The target is an ABM domain-containing protein from the Bacteroidota/Chlorobiota group.

Target sequence: MNRILFQINYDVFPDKREEYIQTIKELESYMRSHTDHNYMVVEDKNKTNSFTEVYILKDEAEFDGMEDEMDDTIYSLTTKILSQYVVDGKTRYSTFYEVN

Starting antibody Fv, numbered sequentially along each chain (its residues are marked HC for heavy or LC for light; unmarked residues are the target's): VH: DVQLQESGPSLVKPSQTLSLTCSVTGDSGSFLYFSWIRKFPGNRLEYMGYVGLLGKTGYNPSLKSRISITRDTSKNQYYLDLNSVTTEDTATYYCANEYQGYWGQGTLVTVSA VL: DIVLTQSPATLSVTPGNSVSLSCRASQSVGDLLHWYQQKSHESPRLLIKAADMRASGIPSRFSGSGSGTDFTLSINSVETEDFGMYFCQQLEQLPPTFGGGTKLEIK

In silico complex, binder last:
Amino acid sequence: MNRILFQINYDVFPDKREEYIQTIKELESYMRSHTDHNYMVVEDKNKTNSFTEVYILKDEAEFDGMEDEMDDTIYSLTTKILSQYVVDGKTRYSTFYEVN
Amino acid sequence: DVQLQESGPSLVKPSQTLSLTCSVTGDSGSFLYFSWIRKFPGNRLEYMGYVGLLGKTGYNPSLKSRISITRDTSKNQYYLDLNSVTTEDTATYYCANEYQGYWGQGTLVTVSA
Amino acid sequence: DIVLTQSPATLSVTPGNSVSLSCRASQSVGDLLHWYQQKSHESPRLLIKAADMRASGIPSRFSGSGSGTDFTLSINSVETEDFGMYFCQQLEQLPPTFGGGTKLEIK
């Protein structure tokens, strides 16, 4: 089974950095309590305020089921991040298969 | 930049299926969630439904028995099918990305005998 | 689904005067409420995001306030280009529903 790496990258306004970090930590904590996904949030070493949400999923079935775990809490926290903290609300995503 | 463009027929007969396409160009970040919204002649907006990255849909309950929203990732296109239309379905139809606030220019569809 | 009720349905105003438009939610939406302007034959234009944040390029005469269930869009010194429809939308939960709209028209 090939694992799947799914990434969501965006830029955060410098003056919203602290609010963003508090909100993304709340989302991370909620996801840890309500999902089994291997999830982390990282910042680009060479670009301050460029953040990436990283999911490592065990197989295609877990990836296909990601959207089924969307609830009102995850939706509202994600909407808050994208509408208030993310430059232009602009996100970039990518999906990779592990090479075996 | 992301651009959204609706296409499809401007005239549909009652009892037929209304089929529309939304074509998306530009930055790929705009396709996490994709929505169809319509505006009636009385200037009321109605949220019709969405399709997510992985194909999960959520529909307005008032349309649930008649609506289908799908996507084709290889073409970066999103589709609306509304079955069994009546004159009450005459509206301007928009595709939109709720996360980023992008809207298509809209397409007027008239349902008339 | 969260129901948004906008009032009044129609608001007639003489240019130069100020107005306030109301949006009330059937349950709390926190601050996740957007305001749009829509003129005839145009796509909706985002005015205010997150209850009180003016979108890029929006004149300072537009302002938003409120949280929870009660929200207000204020237009200070209405100009002739401001006439049209105004909608609120909640983004607290799926589906992200719209209000019924307020028509701003010349008195």
């Amino acid at each position: 089974m090939n694992r799947i790496l799914f990434q969501i990258n965006y830029d955060v306004f410098p003056d919203k950095r602290e609010e963003y970090i508090q909100t993304i930590k709340e989302l991370e904590s909620y996801m840890r309590s309500h999902t089994d996904h291997n999830y982390m949030v990282v910042e680009d070493k060479n670009k301050t305020n460029s953040f990436t949400e990283v999911y490592i999923l065990k197989d295609e079935a877990e990836f296909d089921g990601m959207e089924d775990e969307m609830d009102d809490t995850i939706y509202s926290l994600t909407t808050k991040i994208l509408s208030q903290y993310v430059v232009d609300g602009k996100t970039r995503y990518s999906t990779f298969y592990e090479v075996n | 930049d992301v651009q959204l463009q609706e296409s499809g027929p401007s005239l549909v007969k009652p009892s037929q299926t209304l089929s529309l396409t939304c074509s998306v160009t530009g930055d790929s970040g705009s396709f996490l969630y994709f929505s169809w919204i319509r505006k009636f002649p009385g200037n009321r907006l109605e949220y019709m439904g969405y399709v997510g990255l992985l194909g999960k849909t959520g529909y307005n309950p008032s349309l649930k028995s008649r609506i289908s929203i799908t996507r084709d990732t290889s073409k970066n296109q999103y589709y609306l099918d509304l079955n069994s239309v009546t004159t009450e379905d005459t509206a301007t139809y928009y595709c939109a990305n709720e996360y980023q606030g992008y809207w298509g220019q809209g397409t007027l569809v008239t349902v008339s005998a | 689904d969260i129901v948004l009720t906008q009032s009044p349905a129609t608001l007639s105003v003489t240019p130069g005067n100020s107005v306030s438009l109301s949006c009330r939610a059937s349950q709390s939406v926190g601050d996740l409420l957007h305001w749009y302007q829509q003129k005839s034959h145009e796509s909706p234009r985002l005015l205010i995001k997150a209850a009180d944040m003016r979108a890029s390029g929006i004149p300072s005469r537009f302002s938003g306030s409120g949280s929870g269930t009660d929200f207000t869009l204020s237009i200070n010194s209405v100009e002739t280009e401001d006439f049209g429809m105004y909608f609120c939308q909640q983004l607290e939960q799926l589906p992200p529903t719209f209000g019924g709209g307020t028509k701003l028209e010349i008195k």

None of these binders has been made or assayed, so every structure and binding effect is a prediction.

## Mutant 1: HC 53 and 54

HC L53E and HC L54I, both in CDR-H2, give a predicted loss, and the starting design remains the parent. HC Leu53 lies against Phe6 and Tyr93, whereas glutamate reaches only Tyr93. Isoleucine keeps the contacts of HC Leu54 with Phe63, Met66 and Glu67, but both positions lose their backbone hydrogen bonds to Glu67. A charge beside aromatic rings may be costly, as may branching near the backbone; the pair cannot separate these effects.

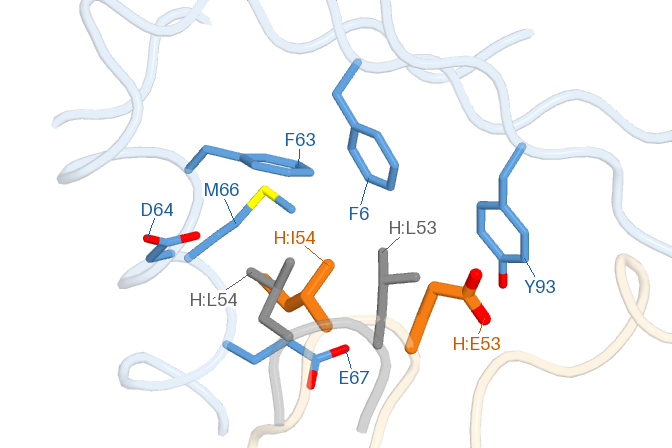
HC L53E and L54I near Phe6, Phe63, Met66, Glu67 and Tyr93, with old side chains gray, new ones orange and target residues blue. These views use one predicted model apiece and draw its polar contacts as dashes; the text follows the consensus of the predictions, so the two can differ.

## Mutant 2: HC 31

HC F31G in CDR-H1 has a neutral predicted effect and is not kept. The phenylalanine only grazes Tyr93, and glycine only grazes Thr91. Despite its size, this ring seems to add little to the interface.

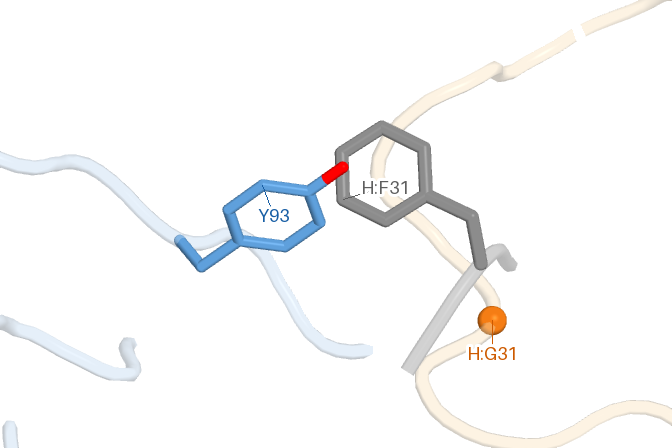
HC F31G beside Tyr93.

## Mutant 3: HC 52

For HC G52A in CDR-H2, the predicted effect is positive, and this mutant becomes the parent. Alanine, like glycine, makes only marginal contact with Glu67. Nearby, however, HC Tyr50 now meets Met70, and the HC Gly55 backbone hydrogen-bonds to Glu67. Alanine restricts backbone motion more than glycine, so it may help by settling the loop.

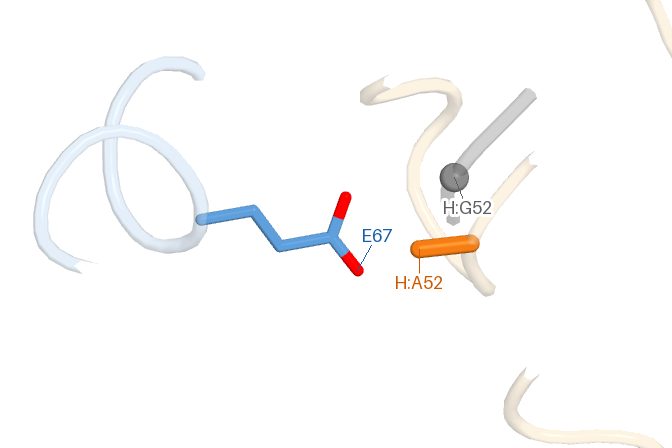
HC G52A beside Glu67.

## Mutant 4: HC 54

HC L54V brings a predicted loss and is dropped. Valine still touches Phe63 and Glu67 and keeps the backbone hydrogen bond, but no longer reaches Met66. The new contacts of HC Tyr50 and HC Gly55 also disappear. Valine is probably too short to fill this hydrophobic site as leucine does.

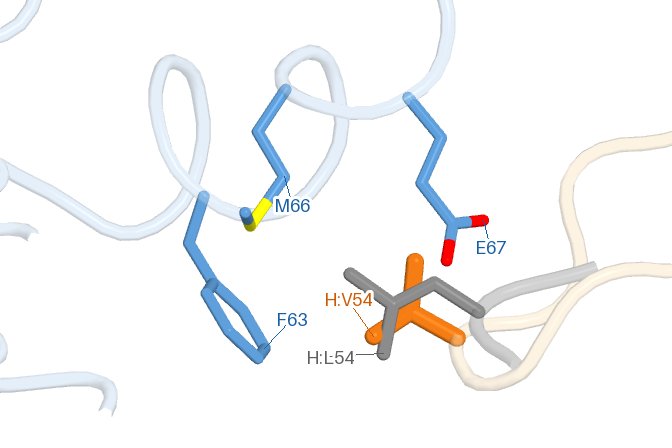
HC L54V with Phe63, Met66 and Glu67.

## Mutant 5: HC 30, 53, 55 and LC 32

Combining HC S30N, HC L53A, HC G55D and LC L32F has a negative predicted effect, so the parent stands. HC Asn30 still touches Tyr93, while LC Phe32, in CDR-L1, keeps Thr79 and Lys80 but loses Ser76. HC Ala53 stays against Phe6 and Tyr93, yet the backbone hydrogen bonds from HC 53 through 56 to Glu67 all vanish. An aspartate so close to that glutamate may repel it, though no edit can be blamed individually.

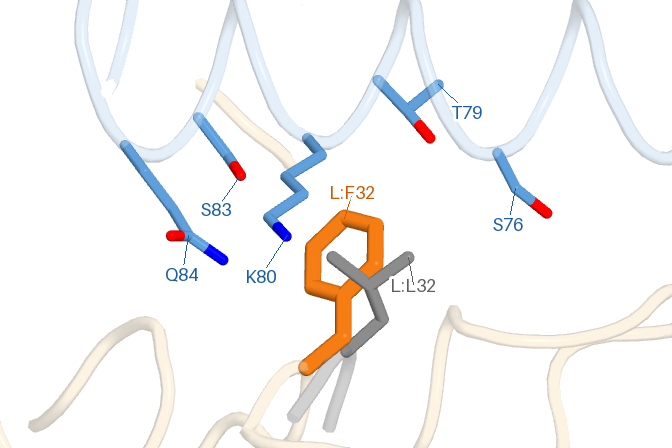
LC L32F with Ser76, Thr79 and Lys80.

## Mutant 6: HC 99 and LC 92

A predicted gain follows from HC Y99H in CDR-H3 with LC E92Q in CDR-L3, and both are carried forward. Histidine keeps the tyrosine's contacts with Thr79 and Leu82, without its hydrogen bond to Thr79 in this model. LC Gln92 gives up the glutamate's hydrogen bond to Ser76, while HC Ser30 gains a backbone bond to Thr91. These contacts do not readily explain the gain. Removing a negative charge near Asp72 might help, but neither edit is tested alone.

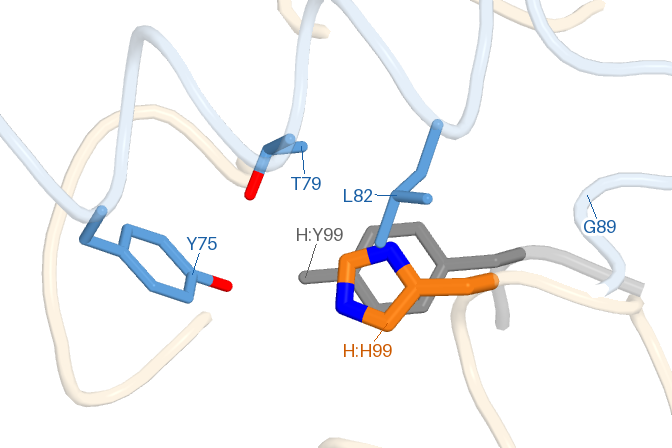
HC Y99H with Thr79 and Leu82.

## Mutant 7: HC 33 and 99

With HC Y33F in CDR-H1 and HC H99N, predicted binding is about unchanged, and neither edit is kept. Phenylalanine meets Met70 and Tyr75 just as tyrosine does, suggesting that the ring matters more than its hydroxyl. The smaller asparagine retains Leu82 but loses Thr79, with no evident net cost.

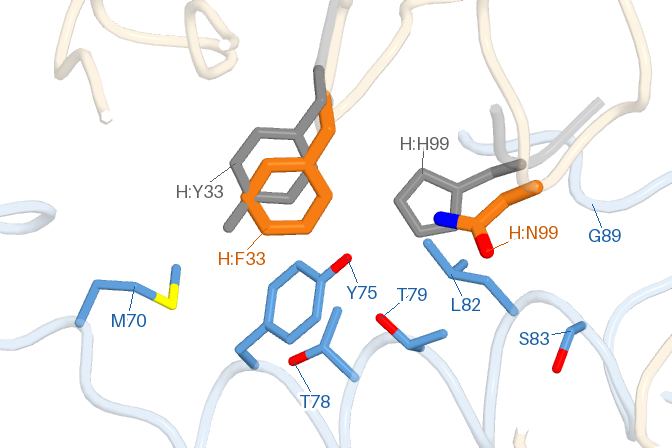
HC Y33F and H99N near Met70, Tyr75, Thr79 and Leu82.

## Mutant 8: HC 100

The predicted effect of HC Q100R in CDR-H3 is neutral, so the parent is retained. Glutamine rests against Gly89; arginine also reaches Lys90 and hydrogen-bonds to the Asp88 backbone. Extra contacts need not pay, perhaps because fixing a long, flexible side chain and stripping away its water offsets them.

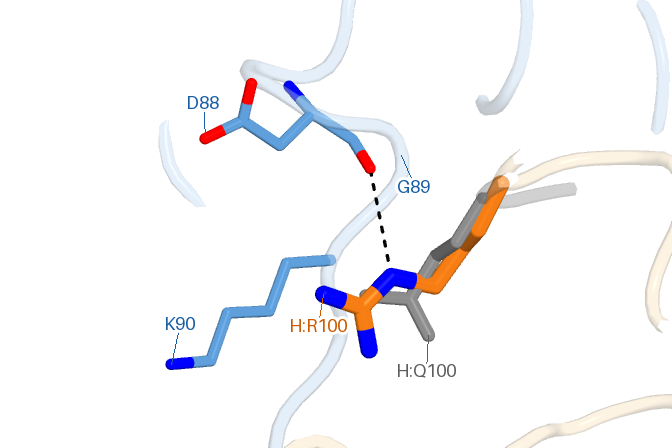
HC Q100R beside Asp88, Gly89 and Lys90.

## Mutant 9: HC 29, 56, 100 and LC 93

Together, HC G29Q, HC K56G, HC Q100R and LC Q93K yield a predicted gain and form the new parent. HC Gln29 reaches Tyr93, where glycine had no stable contact. HC Gly56 gives up the lysine's salt bridge to Asp68 but keeps the backbone hydrogen bond to Glu67. LC Lys93 stays against Asp72, now with a complementary charge. HC Arg100 repeats the contacts that were neutral alone, so the benefit probably involves the other edits, whose shares are unknown.

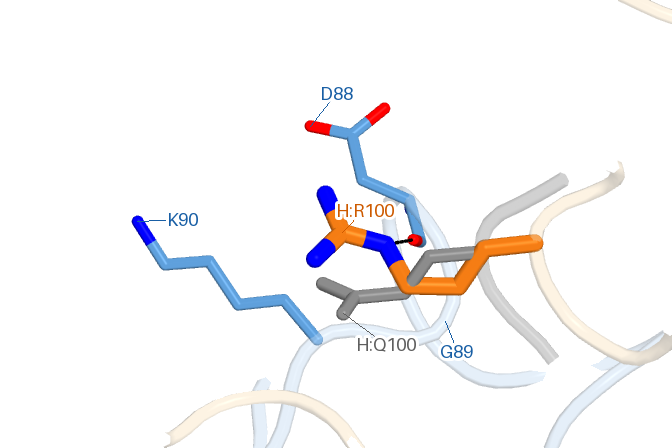
HC Q100R with Asp88, Gly89 and Lys90.

## Mutant 10: HC 27, 32 and LC 32, 93

HC D27M, HC L32P, LC L32Y and LC K93R produce a predicted loss and are discarded. Methionine cannot form the salt bridge between HC Asp27 and Lys90, and LC Arg93 only brushes Asp72. HC Pro32 keeps the leucine's contact with Leu82. LC Tyr32 adds hydrogen bonds to Thr79 but leaves Ser76, and neighboring LC Asp31 loses its bond to Gln84. Weaker charge pairing or crowding by the ring could each contribute.

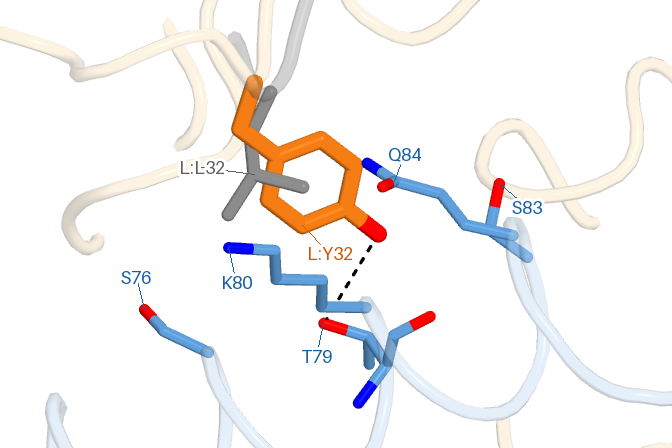
LC L32Y with Ser76, Thr79, Lys80 and Gln84.

## Mutant 11: HC 30

HC S30T in CDR-H1 makes no appreciable predicted difference and is set aside. Serine touches Lys90 and forms a backbone hydrogen bond with Thr91, while threonine holds no lasting contact. Those interactions appear dispensable.

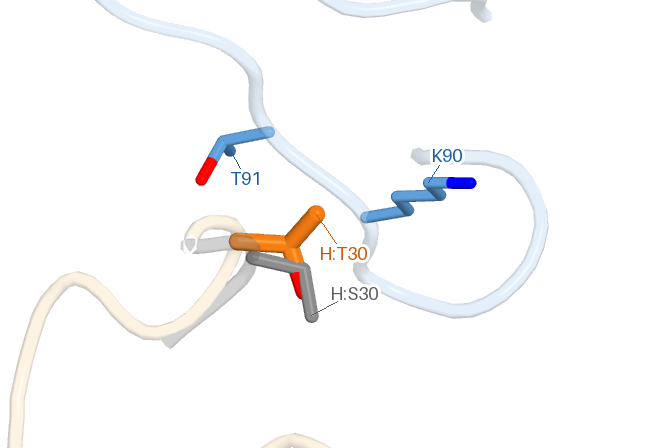
HC S30T near Lys90 and Thr91.

## Mutant 12: LC 32

For LC L32R, the predicted effect is negative, and leucine stays. Leucine sits against Ser76 and Lys80 on a target helix. Arginine hydrogen-bonds to Thr79 and Gln84, but leaves Ser76 and places its positive charge near Lys80; LC Leu91 also loses Thr79. Phenylalanine and tyrosine likewise lose Ser76 in their unfavorable combinations, suggesting that a compact nonpolar side chain fits best.

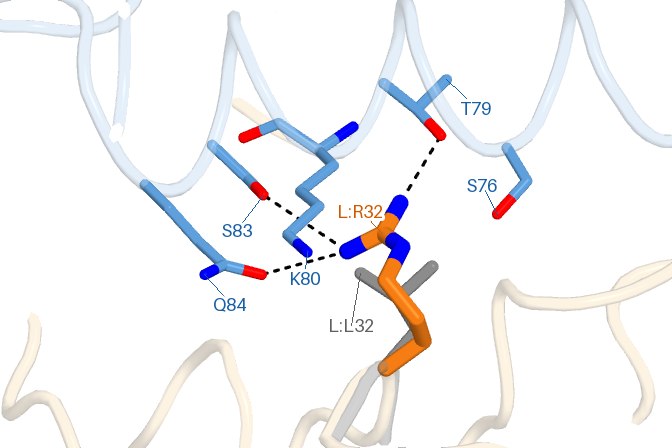
LC L32R with Ser76, Thr79, Lys80 and Gln84.

## Mutant 13: HC 54

HC L54Y results in a predicted loss, leaving the parent in place. Tyrosine reaches Phe6, Phe63 and Met66, as leucine does in this parent, but loses Glu67. The backbone hydrogen bonds from HC 53, 54 and 55 to Glu67 go too, so the bulky ring probably displaces the loop. Taken with valine and isoleucine, this suggests that the site selects for shape as well as hydrophobicity.

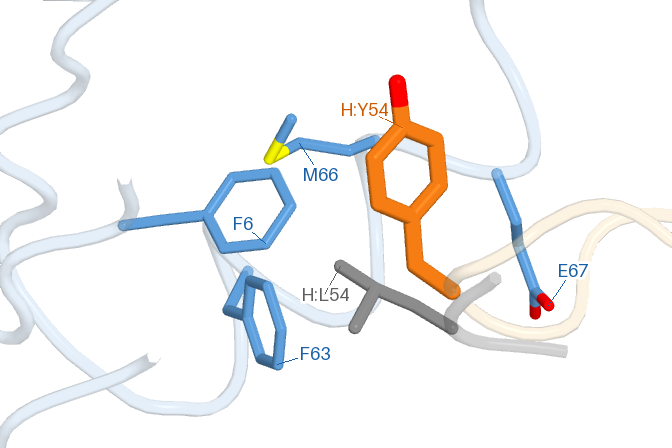
HC L54Y with Phe6, Phe63, Met66 and Glu67.

## Mutant 14: HC 100

The reversion HC R100Q is neutral in the predictions, and arginine is kept. Glutamine loses Lys90 but still touches Gly89 and hydrogen-bonds to the Asp88 backbone. This agrees with mutant 8: the position does not appear to need a charge.

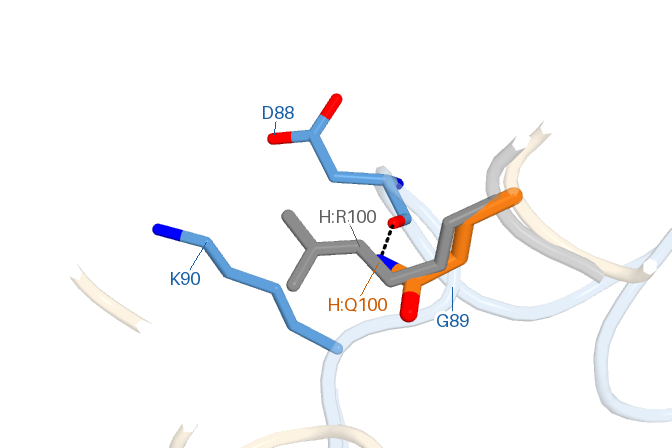
HC R100Q beside Asp88, Gly89 and Lys90.

## Mutant 15: HC 52

HC A52L has a positive predicted effect and supplies the next parent. Alanine touches only Glu67, whereas leucine extends to Met70, which HC Tyr50 no longer contacts. HC Tyr33 also regains its contact with Tyr75. The progression from glycine to alanine to leucine suggests spare room here that nonpolar bulk can usefully fill.

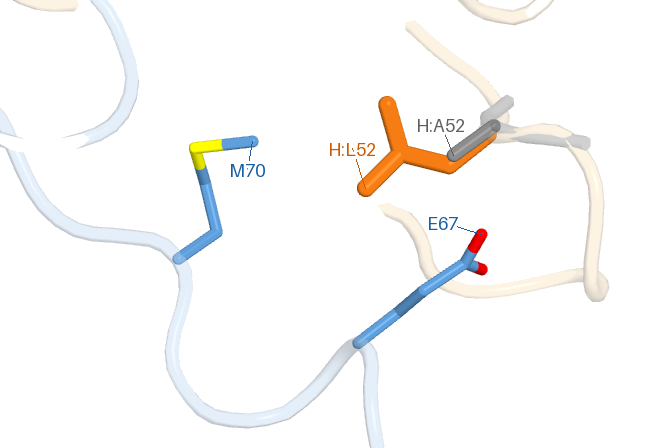
HC A52L with Glu67 and Met70.

## Mutant 16: HC 55 and LC 91

Pairing HC G55R with LC L91Q gives a predicted loss, and both are dropped. The binder shifts on the target. HC Arg55 trades the glycine's backbone bond to Glu67 for a salt bridge with the target's Glu53 and hydrogen bonds to its Tyr55 and Thr78. LC Gln91 replaces the leucine's nonpolar contact with Thr79 by a backbone hydrogen bond, and HC Leu32 loses Tyr93. The new polar contacts apparently fail to compensate for the original fit, although either edit could cause the shift.

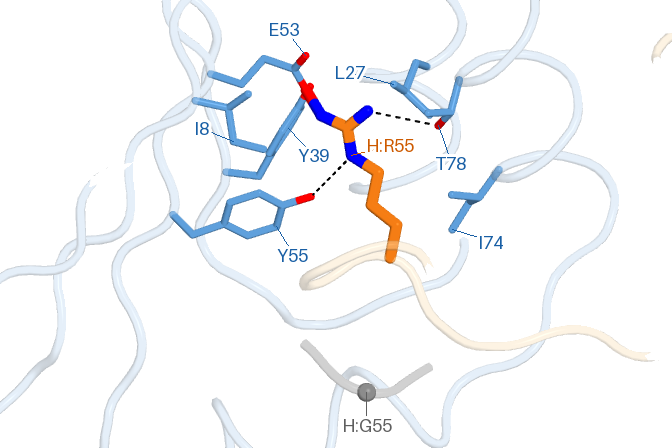
HC G55R near the target's Glu53, Tyr55, Ile74 and Thr78, with the old binder laid onto the new pose.

## Mutant 17: HC 53

HC L53I leaves predicted binding about level and is not adopted. Isoleucine keeps Tyr93 but loses Phe6 and the backbone hydrogen bond to Glu67. Glutamate loses the same contacts in mutant 1, so their absence alone probably does not explain that result.

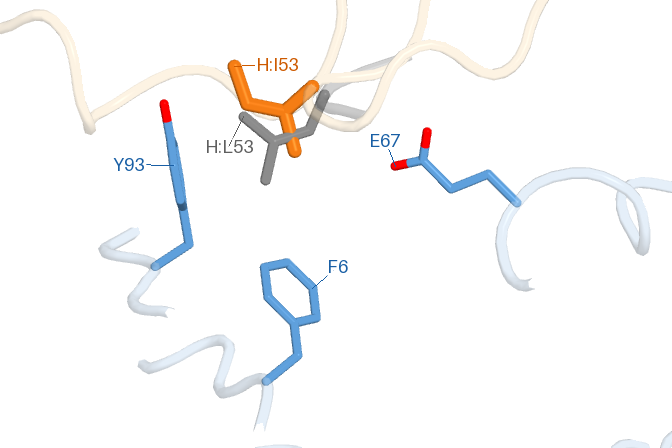
HC L53I with Phe6, Glu67 and Tyr93.

## The resulting design

Mutant 15 is the best design overall, with a large predicted gain over the start and a confidently modelled interface. It carries HC G29Q, G52L, K56G, Y99H and Q100R, plus LC E92Q and Q93K.

Final sequence: VH: DVQLQESGPSLVKPSQTLSLTCSVTGDSQSFLYFSWIRKFPGNRLEYMGYVLLLGGTGYNPSLKSRISITRDTSKNQYYLDLNSVTTEDTATYYCANEHRGYWGQGTLVTVSA VL: DIVLTQSPATLSVTPGNSVSLSCRASQSVGDLLHWYQQKSHESPRLLIKAADMRASGIPSRFSGSGSGTDFTLSINSVETEDFGMYFCQQLQKLPPTFGGGTKLEIK

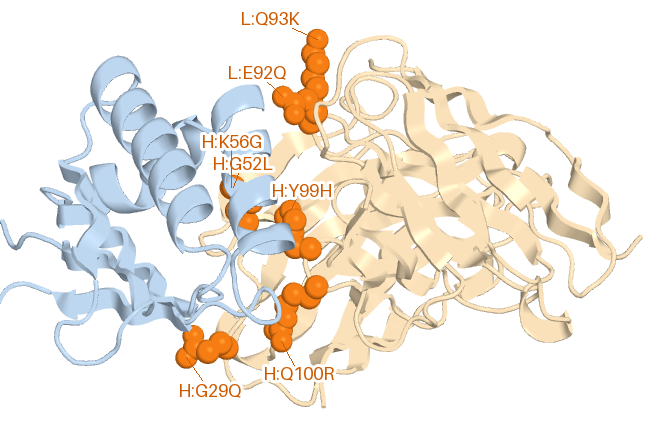
The final complex, with the target pale blue, the binder pale orange and side chains that differ from the start as orange spheres.

## What the target wants

The predictions favor a closely fitted, nonpolar CDR-H2. HC 52 prefers leucine against Glu67 and Met70, and HC 54 prefers leucine against Phe63 and Met66. HC 53 accepts leucine or isoleucine beside Tyr93. The loop's backbone hydrogen-bonds to Glu67, with glycines at HC 55 and 56 in the best design.

On the target's other contact helix, the models favor leucine at LC 32 against Ser76 and Lys80, and retain LC Leu91 against Thr79. An aromatic ring at HC 33 covers Met70 and Tyr75. HC His99, LC Gln92 and LC Lys93 belong to favorable combinations, though their individual value is unresolved. HC 30, 31 and 100 tolerate the substitutions tried singly.

The predictions argue against a shorter or bulkier residue at HC 54 and arginine at LC 32. Less certainly, since the evidence comes from combined edits, they disfavor charges at HC 53 and 55 and aromatic rings at LC 32. Across these mutants, filling nonpolar space while preserving the fit around Glu67 is favored over adding hydrogen bonds with long side chains.